Side-chain requirements of a nanobody against a Bacillaceae S24/S26 family peptidase

The site on this S24/S26 family peptidase from Bacillaceae posed a mixed chemical problem. Nonpolar helix residues lay beside strands bearing both acidic and basic side chains, so a binder had to cover a greasy surface while accommodating the polar groups next to it. All structures and binding effects described here came from computation, and none was measured.

Target sequence: MLVNQETFSVLKQLVQENGSIELPAEGNSMFPFIRKGDKCQFVECIPSLLTKGDVVLFYSSSGQLVGHRFIRSELMNRKCVYFFKGDTNLGLDEPVIEADIIGKLVSVKKRKVYLKAERMHSLMWCKTLMTFPWLSGLLRVYLNKKNQLHQ

Starting nanobody: QVQLVESGGGLVQAGGSLRLSCAASERLSSTYRVGWFRQAPGKEREFVAAILKLIGYTDYADSVKGRFTISRDNNKNTISLQMNSLKPEDTAVYYCAASSKFRVTFSAEDVDHWGQGTQVTVSS

Folding the sequences together gives this model.
């Protein structure tokens, strides 16, 4: 989802003031855990307390709202930067500074099924993808072929 | 307080069209979820359509998708519902609704302000 800097600032403020926001999922970078059209609830988080596999909403350098899994943080030039990865992506996203982090995923509402970001199966899927990184590539190939068949 | 006023209801034959409008008494922030619910006699109030201006998101109940279109006039503080291919089961009182909660799910429990409602009757 492309948003301008003003919209990003409003969304970050809403999470801080209201405690949560709910956004529609776009794209397939978190397939099959999050599918296009799922409704994702995010709450305020403390970035230094993030754990590997947490799904975090952040503002990318390309002006997109992105919800991907937290992998690790690093110190770069006296600033902490955060690295994320989509479940169907082979590589990490561009580094994200703390100011661009909006919140952490707590629930996913499916079309007819409510699904919390339950730690067990979400963490197991994350661990599977970290153990078998080629699986992300297979998921991307599947999604590409599916899009061709439905076009 | 915010007051919502609906207009455009009436009697129409099946297959016809109506356009509902909702005017707010004061400007609502782009972070407000605004939309329409309806209630048929003897039934619970159900979601119809909603828009969230800040992110340009629209959503529709499955029963009206493809037939109804929600829109917003950027120069006016109004939200419109274009209802095409109307069916007798669309007969209900239609309510404008607004919520300050920033959620793409729009449930009646989250609504802060309701309109008084406008009757839509679709004859067979």
């Amino acid at each position: 989802m492309l948003v301008n800097q003003e919209t990003f600032s409003v969304l970050k403020q809403l999470v801080q003031e209201n405690g949560s926001i709910e956004l529609p999922a776009e794209g397939n970078s978190m397939f099959p855990f999050i599918r296009k059209g799922d409704k994702c609830q995010f709450v305020e988080c403390i970035p230094s307390l993030l754990t590997k596999g947490d799904v975090v909403l952040f503002y990318s350098s390309s002006g997109q709202l992105v919800g991907h899994r937290f992998i690790r943080s690093e110190l770069m030039n006296r600033k902490c930067v955060y690295f994320f990865k989509g479940d169907t992506n082979l590589g990490l996203d561009e580094p994200v500074i703390e100011a661009d982090i909006i919140g952490k995923l707590v629930s996913v509402k499916k079309r007819k099924v409510y699904l919390k970001a339950e730690r067990m199966h979400s963490l197991m899927w994350c661990k599977t993808l970290m153990t078998f990184p080629w699986l992300s590539g297979l998921l991307r190939v599947y999604l590409n072929k599916k899009n061709q068949l439905h076009q | 307080q915010v007051q919502l006023v609906e207009s455009g209801g009436g009697l129409v034959q099946a297959g016809g069209s109506l356009r509902l409008s909702c005017a707010a008494s004061e400007r609502l922030s782009s972070t407000y979820r605004v939309g329409w619910f309806r209630q048929a006699p003897g039934k619970e109030r159900e979601f119809v359509a909603a828009i969230l201006k800040l992110i340009g998101y629209t959503d529709y109940a499955d029963s009206v998708k493809g037939r109804f279109t929600i829109s917003r006039d950027n120069n006016k503080n109004t939200i419109s519902l274009q209802m095409n291919s109307l069916k007798p089961e669309d007969t209900a009182v239609y309510y404008c609704a607004a919520s300050s909660k920033f959620r793409v799910t729009f449930s009646a429990e989250d609504v802060d302000h309701w309109g008084q409602g406008t009757q839509v009757t679709v004859s067979s």

Residues were numbered sequentially along each chain, without an antibody numbering scheme. Each step edited the best design so far, called the template, and was compared with it.

Step 1 introduced F102L in CDR3. The phenylalanine had packed against target L11, L14, I21 and L23, and its backbone had hydrogen-bonded to that of target E22. The edit was predicted to be severely damaging and was dropped. No reliable pose emerged, possibly because leucine was too small to span the nonpolar surface between helix and strand.

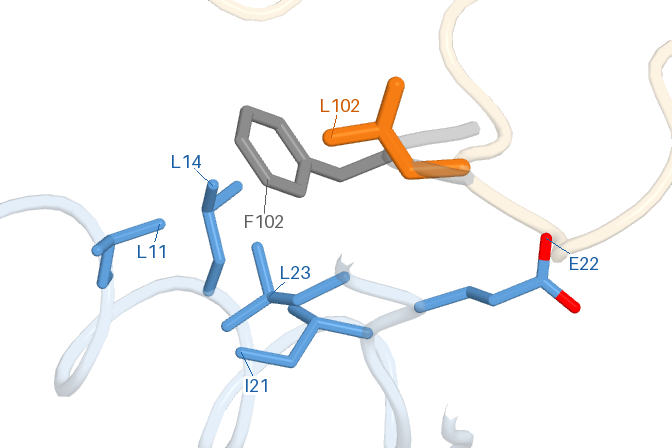
F102L is overlaid on the template's pose near target L11, L14, I21, E22 and L23, with the old side chain gray, the new one orange and target residues blue. Each close-up shows one of several predicted models, with close polar atoms joined by dashes; a bond that most other predictions lack is treated as absent in the text.

Step 2 combined R33P+A108E, in CDR1 and CDR3, where neither original residue had touched the target consistently. The pair was computed to be favorable and entered the template. The new residues also made no steady contact, but binder Y32 now packed on target L14 and hydrogen-bonded to N18, while binder L54 lost target L11. An indirect effect on loop shape was plausible, though neither edit could be credited alone.

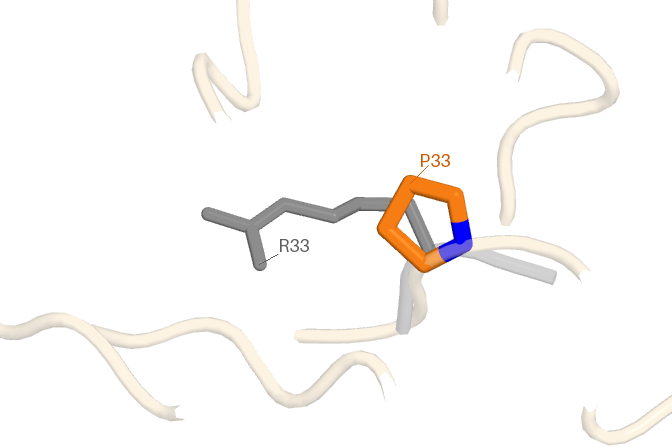
R33P is shown, with no target residue near enough to draw.

In step 3, T105N replaced a CDR3 threonine that had hydrogen-bonded to target E22 through both backbone and side chain. The prediction was unfavorable, and threonine stayed. Asparagine bonded to target E22 and K39, but the backbone bond disappeared, along with the binder's Y32 contacts and the salt bridge from binder D59 to target K39. The longer amide may have disturbed the arrangement of these polar partners.

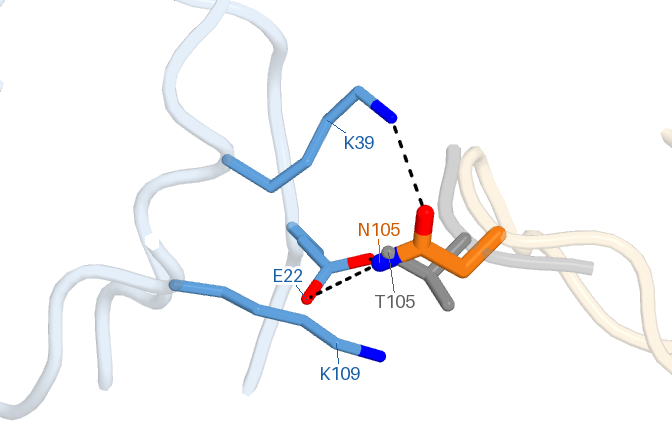
T105N is shown with target E22, K39 and K109.

Step 4 made V34M at a CDR1 position without steady target contact. This edit was predicted to be advantageous and was carried forward. Methionine likewise stayed off the target; binder L54 regained target L11, and binder Y32 gave up L14 and N18. This exchange did not clearly explain the gain, which may have arisen from packing within the nanobody.

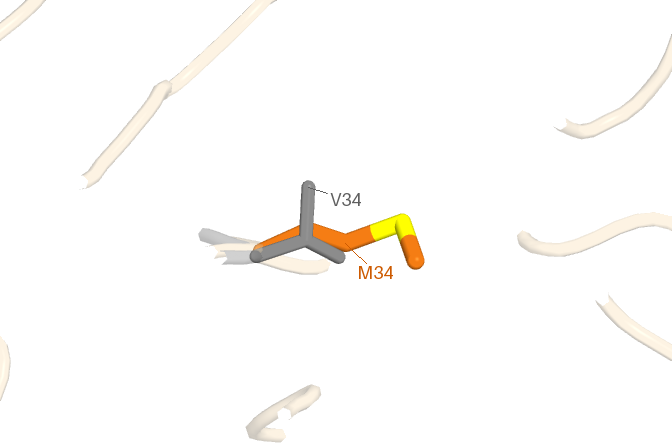
V34M is shown, with no target residue within drawing range.

Step 5 tested Y57H in CDR2, where tyrosine had rested against target P24. The computed effect was strongly unfavorable, so the template was unchanged. The variant could not be placed with confidence. Aromatic rings stack well on proline, and the smaller, more polar imidazole probably offered a poorer surface.

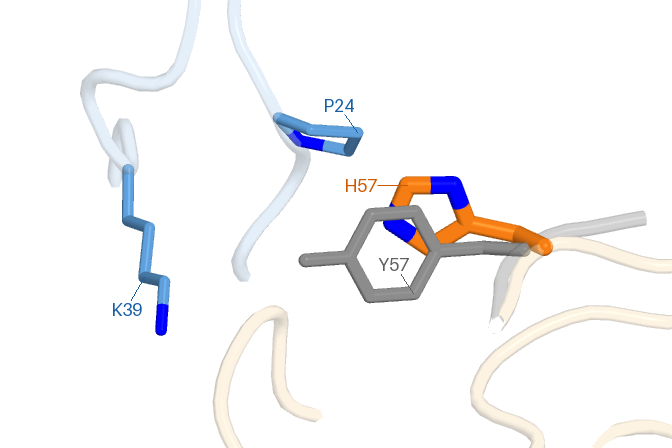
Y57H is overlaid on the template's pose beside target P24 and K39.

Step 6, L54P, altered a CDR2 leucine that had covered T7, V10 and L11 on the target helix. It was predicted to be damaging and was set aside. That packing gave way to a backbone hydrogen bond with target T7, and the backbone of binder S100 bonded to target N18. These bonds apparently did not compensate for the lost nonpolar cover.

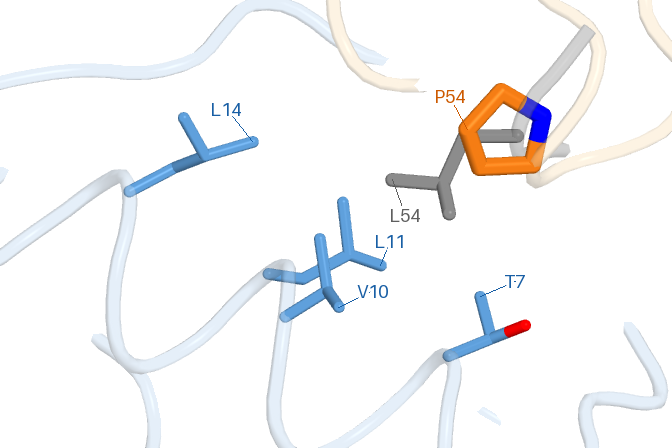
L54P is shown against target T7, V10, L11 and L14.

Step 7 made F102G, removing the binder ring that had contacted target L11, L14, I21 and L23. A large unfavorable effect was computed, and phenylalanine was retained. No dependable pose was found. Glycine presumably left the hydrophobic patch unfilled and made the loop more flexible.

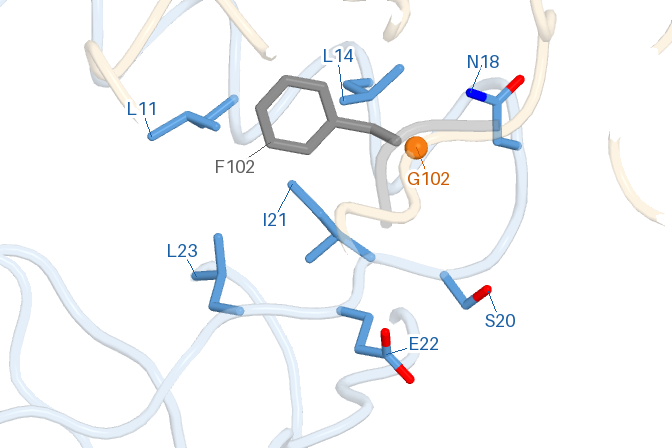
F102G is shown with target L11, L14, I21, E22 and L23 among its neighbors.

In step 8, F102P changed the same residue, with its nonpolar packing and its backbone bond to target E22. Proline was predicted to be highly damaging and was not kept. The binding mode was again unresolved. Besides lacking the reach of phenylalanine, proline has no amide hydrogen and may have hindered pairing with the target strand.

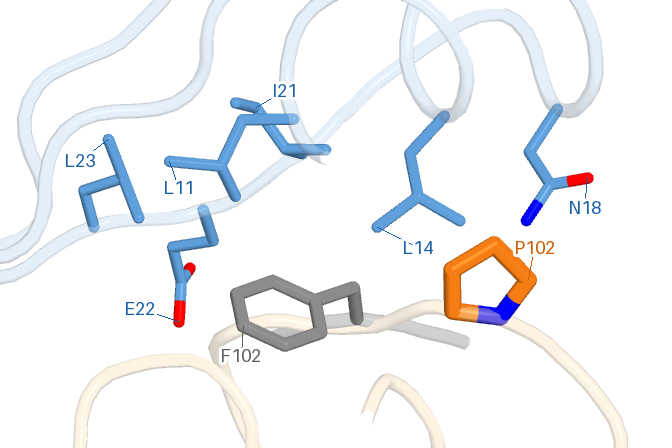
F102P is overlaid on the template's pose near target L11, L14, I21, E22 and L23.

Step 9 introduced T105I at the binder threonine that had hydrogen-bonded to target E22. The edit was computed to be unfavorable and was discarded. Isoleucine only grazed target K39. Binder V104 lost its packing and backbone pairing with E22, although binder F106 reached target R111. Replacing a hydroxyl with hydrocarbon beside a carboxylate likely loosened this stretch of CDR3.

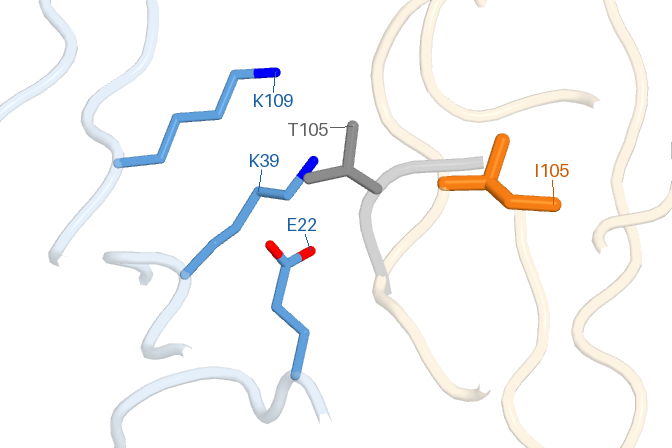
T105I is shown with target E22, K39 and K109.

Step 10 placed D59P in CDR2, where aspartate had formed a salt bridge with target K39. Predicted binding suffered heavily, and the edit was rejected. With no trustworthy pose, the loss of charge could not be separated from possible backbone distortion by proline.

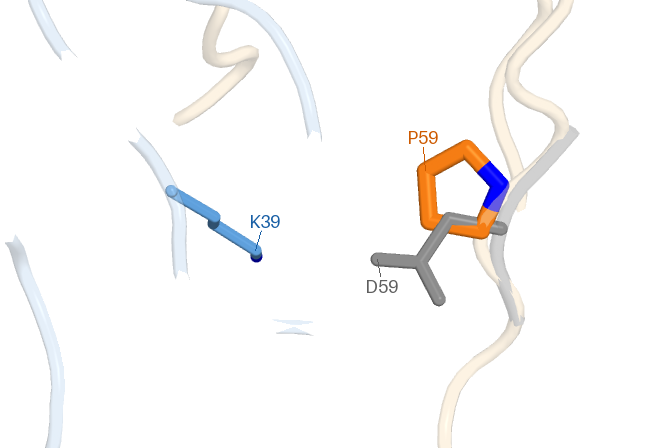
D59P is overlaid on the template's pose opposite target K39.

Step 11 examined I55F, at a CDR2 isoleucine that had lain against target M1 and L11. The change was computed to be very unfavorable, leaving the template as it was. The variant had no convincing pose. Both residues are hydrophobic, so the size or shape of the ring was the likelier problem.

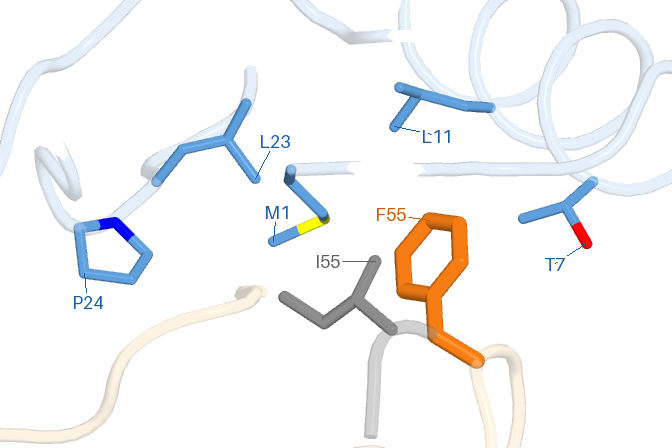
I55F is shown among target M1, T7, L11, L23 and P24.

Step 12 made V104A in CDR3. Valine had packed on target E22, L23, P24 and K39 while its backbone hydrogen-bonded to E22. Alanine was predicted to be advantageous, and the variant became the template. It kept the backbone bonds and all the packing except that on E22, and binder I55 gained contact with target P24. The smaller side chain may have let the binder settle closer to the strand.

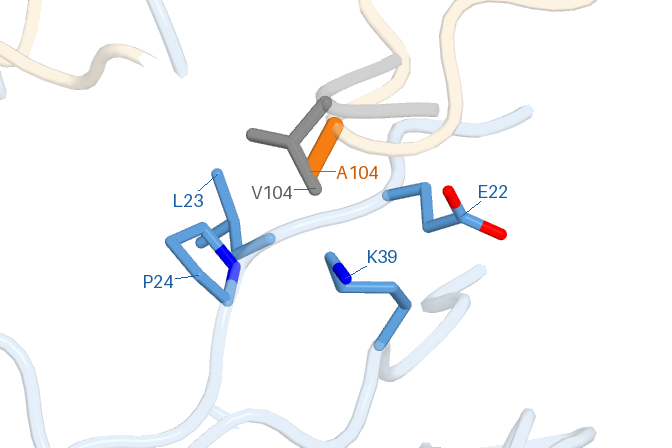
V104A is shown with target E22, L23, P24 and K39.

Step 13 applied F102L to this updated template, in which phenylalanine still touched target L11, L14, I21 and L23. The edit was computed to be strongly unfavorable and was not adopted. This time a pose was obtained: leucine kept L14, I21 and the backbone bond to E22 but lost L11 and L23. That supported the inference that the ring was needed to span the whole patch.

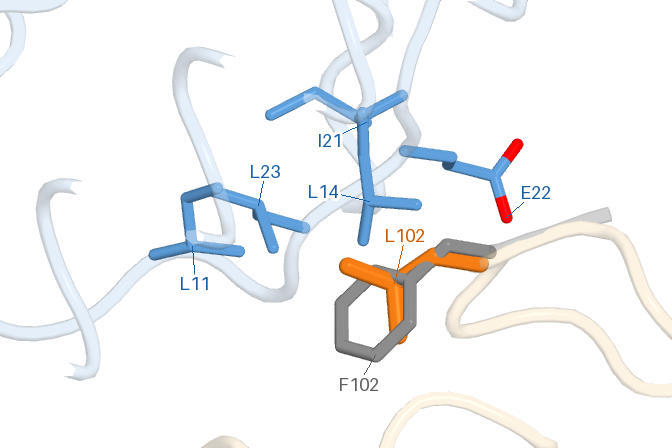
F102L is shown against target L11, L14, I21, E22 and L23.

Step 14 returned to T105I, with the binder threonine now packing on target K109 as well as bonding to E22. The predicted damage was large, and threonine remained. Isoleucine made no steady contact and the pose shifted. New bonds joined binder Y32, D59 and A104 to target N18, R111 and K39, respectively. Meanwhile binder T31 left target L14, binder I55 left P24, and binder A104 lost a backbone bond to E22. The threonine hydroxyl thus appeared to help hold the loop in register.

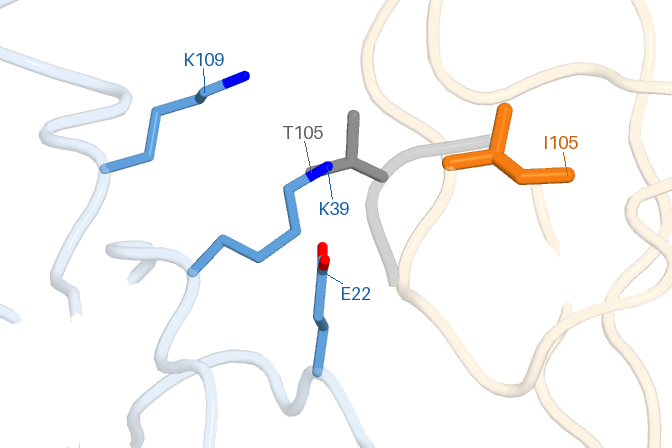
T105I is shown in the updated template with target E22, K39 and K109.

Step 15 tested F102H at the binder residue bridging the nonpolar side chains of the target's helix and strand. Histidine was predicted to be severely damaging and was dropped. No credible pose resulted, suggesting that a smaller, polar aromatic ring could not stand in for phenylalanine.

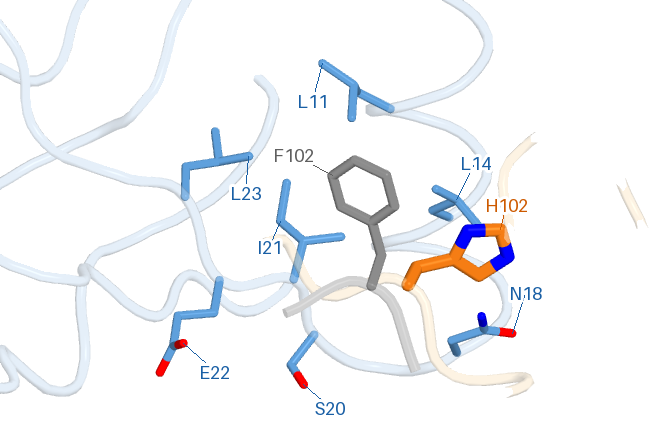
F102H is overlaid on the template's pose near target L11, L14, I21, E22 and L23.

The best design overall was the template from step 12, carrying R33P+V34M+V104A+A108E. It was computed to be far more favorable than the start, with a confidently modelled interface.

Final nanobody: QVQLVESGGGLVQAGGSLRLSCAASERLSSTYPMGWFRQAPGKEREFVAAILKLIGYTDYADSVKGRFTISRDNNKNTISLQMNSLKPEDTAVYYCAASSKFRATFSEEDVDHWGQGTQVTVSS

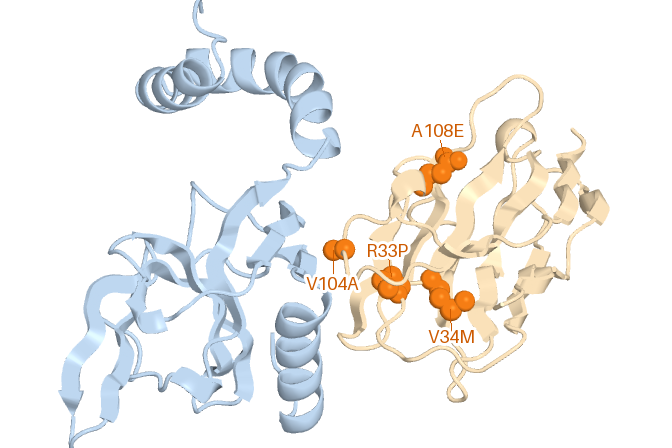
The final complex is shown with the target pale blue, the binder pale orange and the side chains that differ from the start as orange spheres.

Overall, the predictions favored a binder that covered the target's hydrophobic patch and paired with the strand beside it. In CDR3, this meant phenylalanine at 102 across target L11, L14, I21 and L23, a small alanine at 104 with its backbone bonded to target E22, and threonine at 105 bonding to the same glutamate. In CDR2, it meant aliphatic L54 and I55 against the target's helix and N-terminus, and Y57 on target P24. Aspartate was preferred to proline at binder position 59, although its salt bridge was not among the final contacts. Binder positions 33, 34 and 108 supported predicted gains without steadily touching the target, while framework K65 remained near the like-charged target R111, an untested possible liability. The predictions disfavored smaller or more polar residues at binder 102, asparagine or isoleucine at 105, histidine at 57, phenylalanine at 55, and proline at 54 or 59.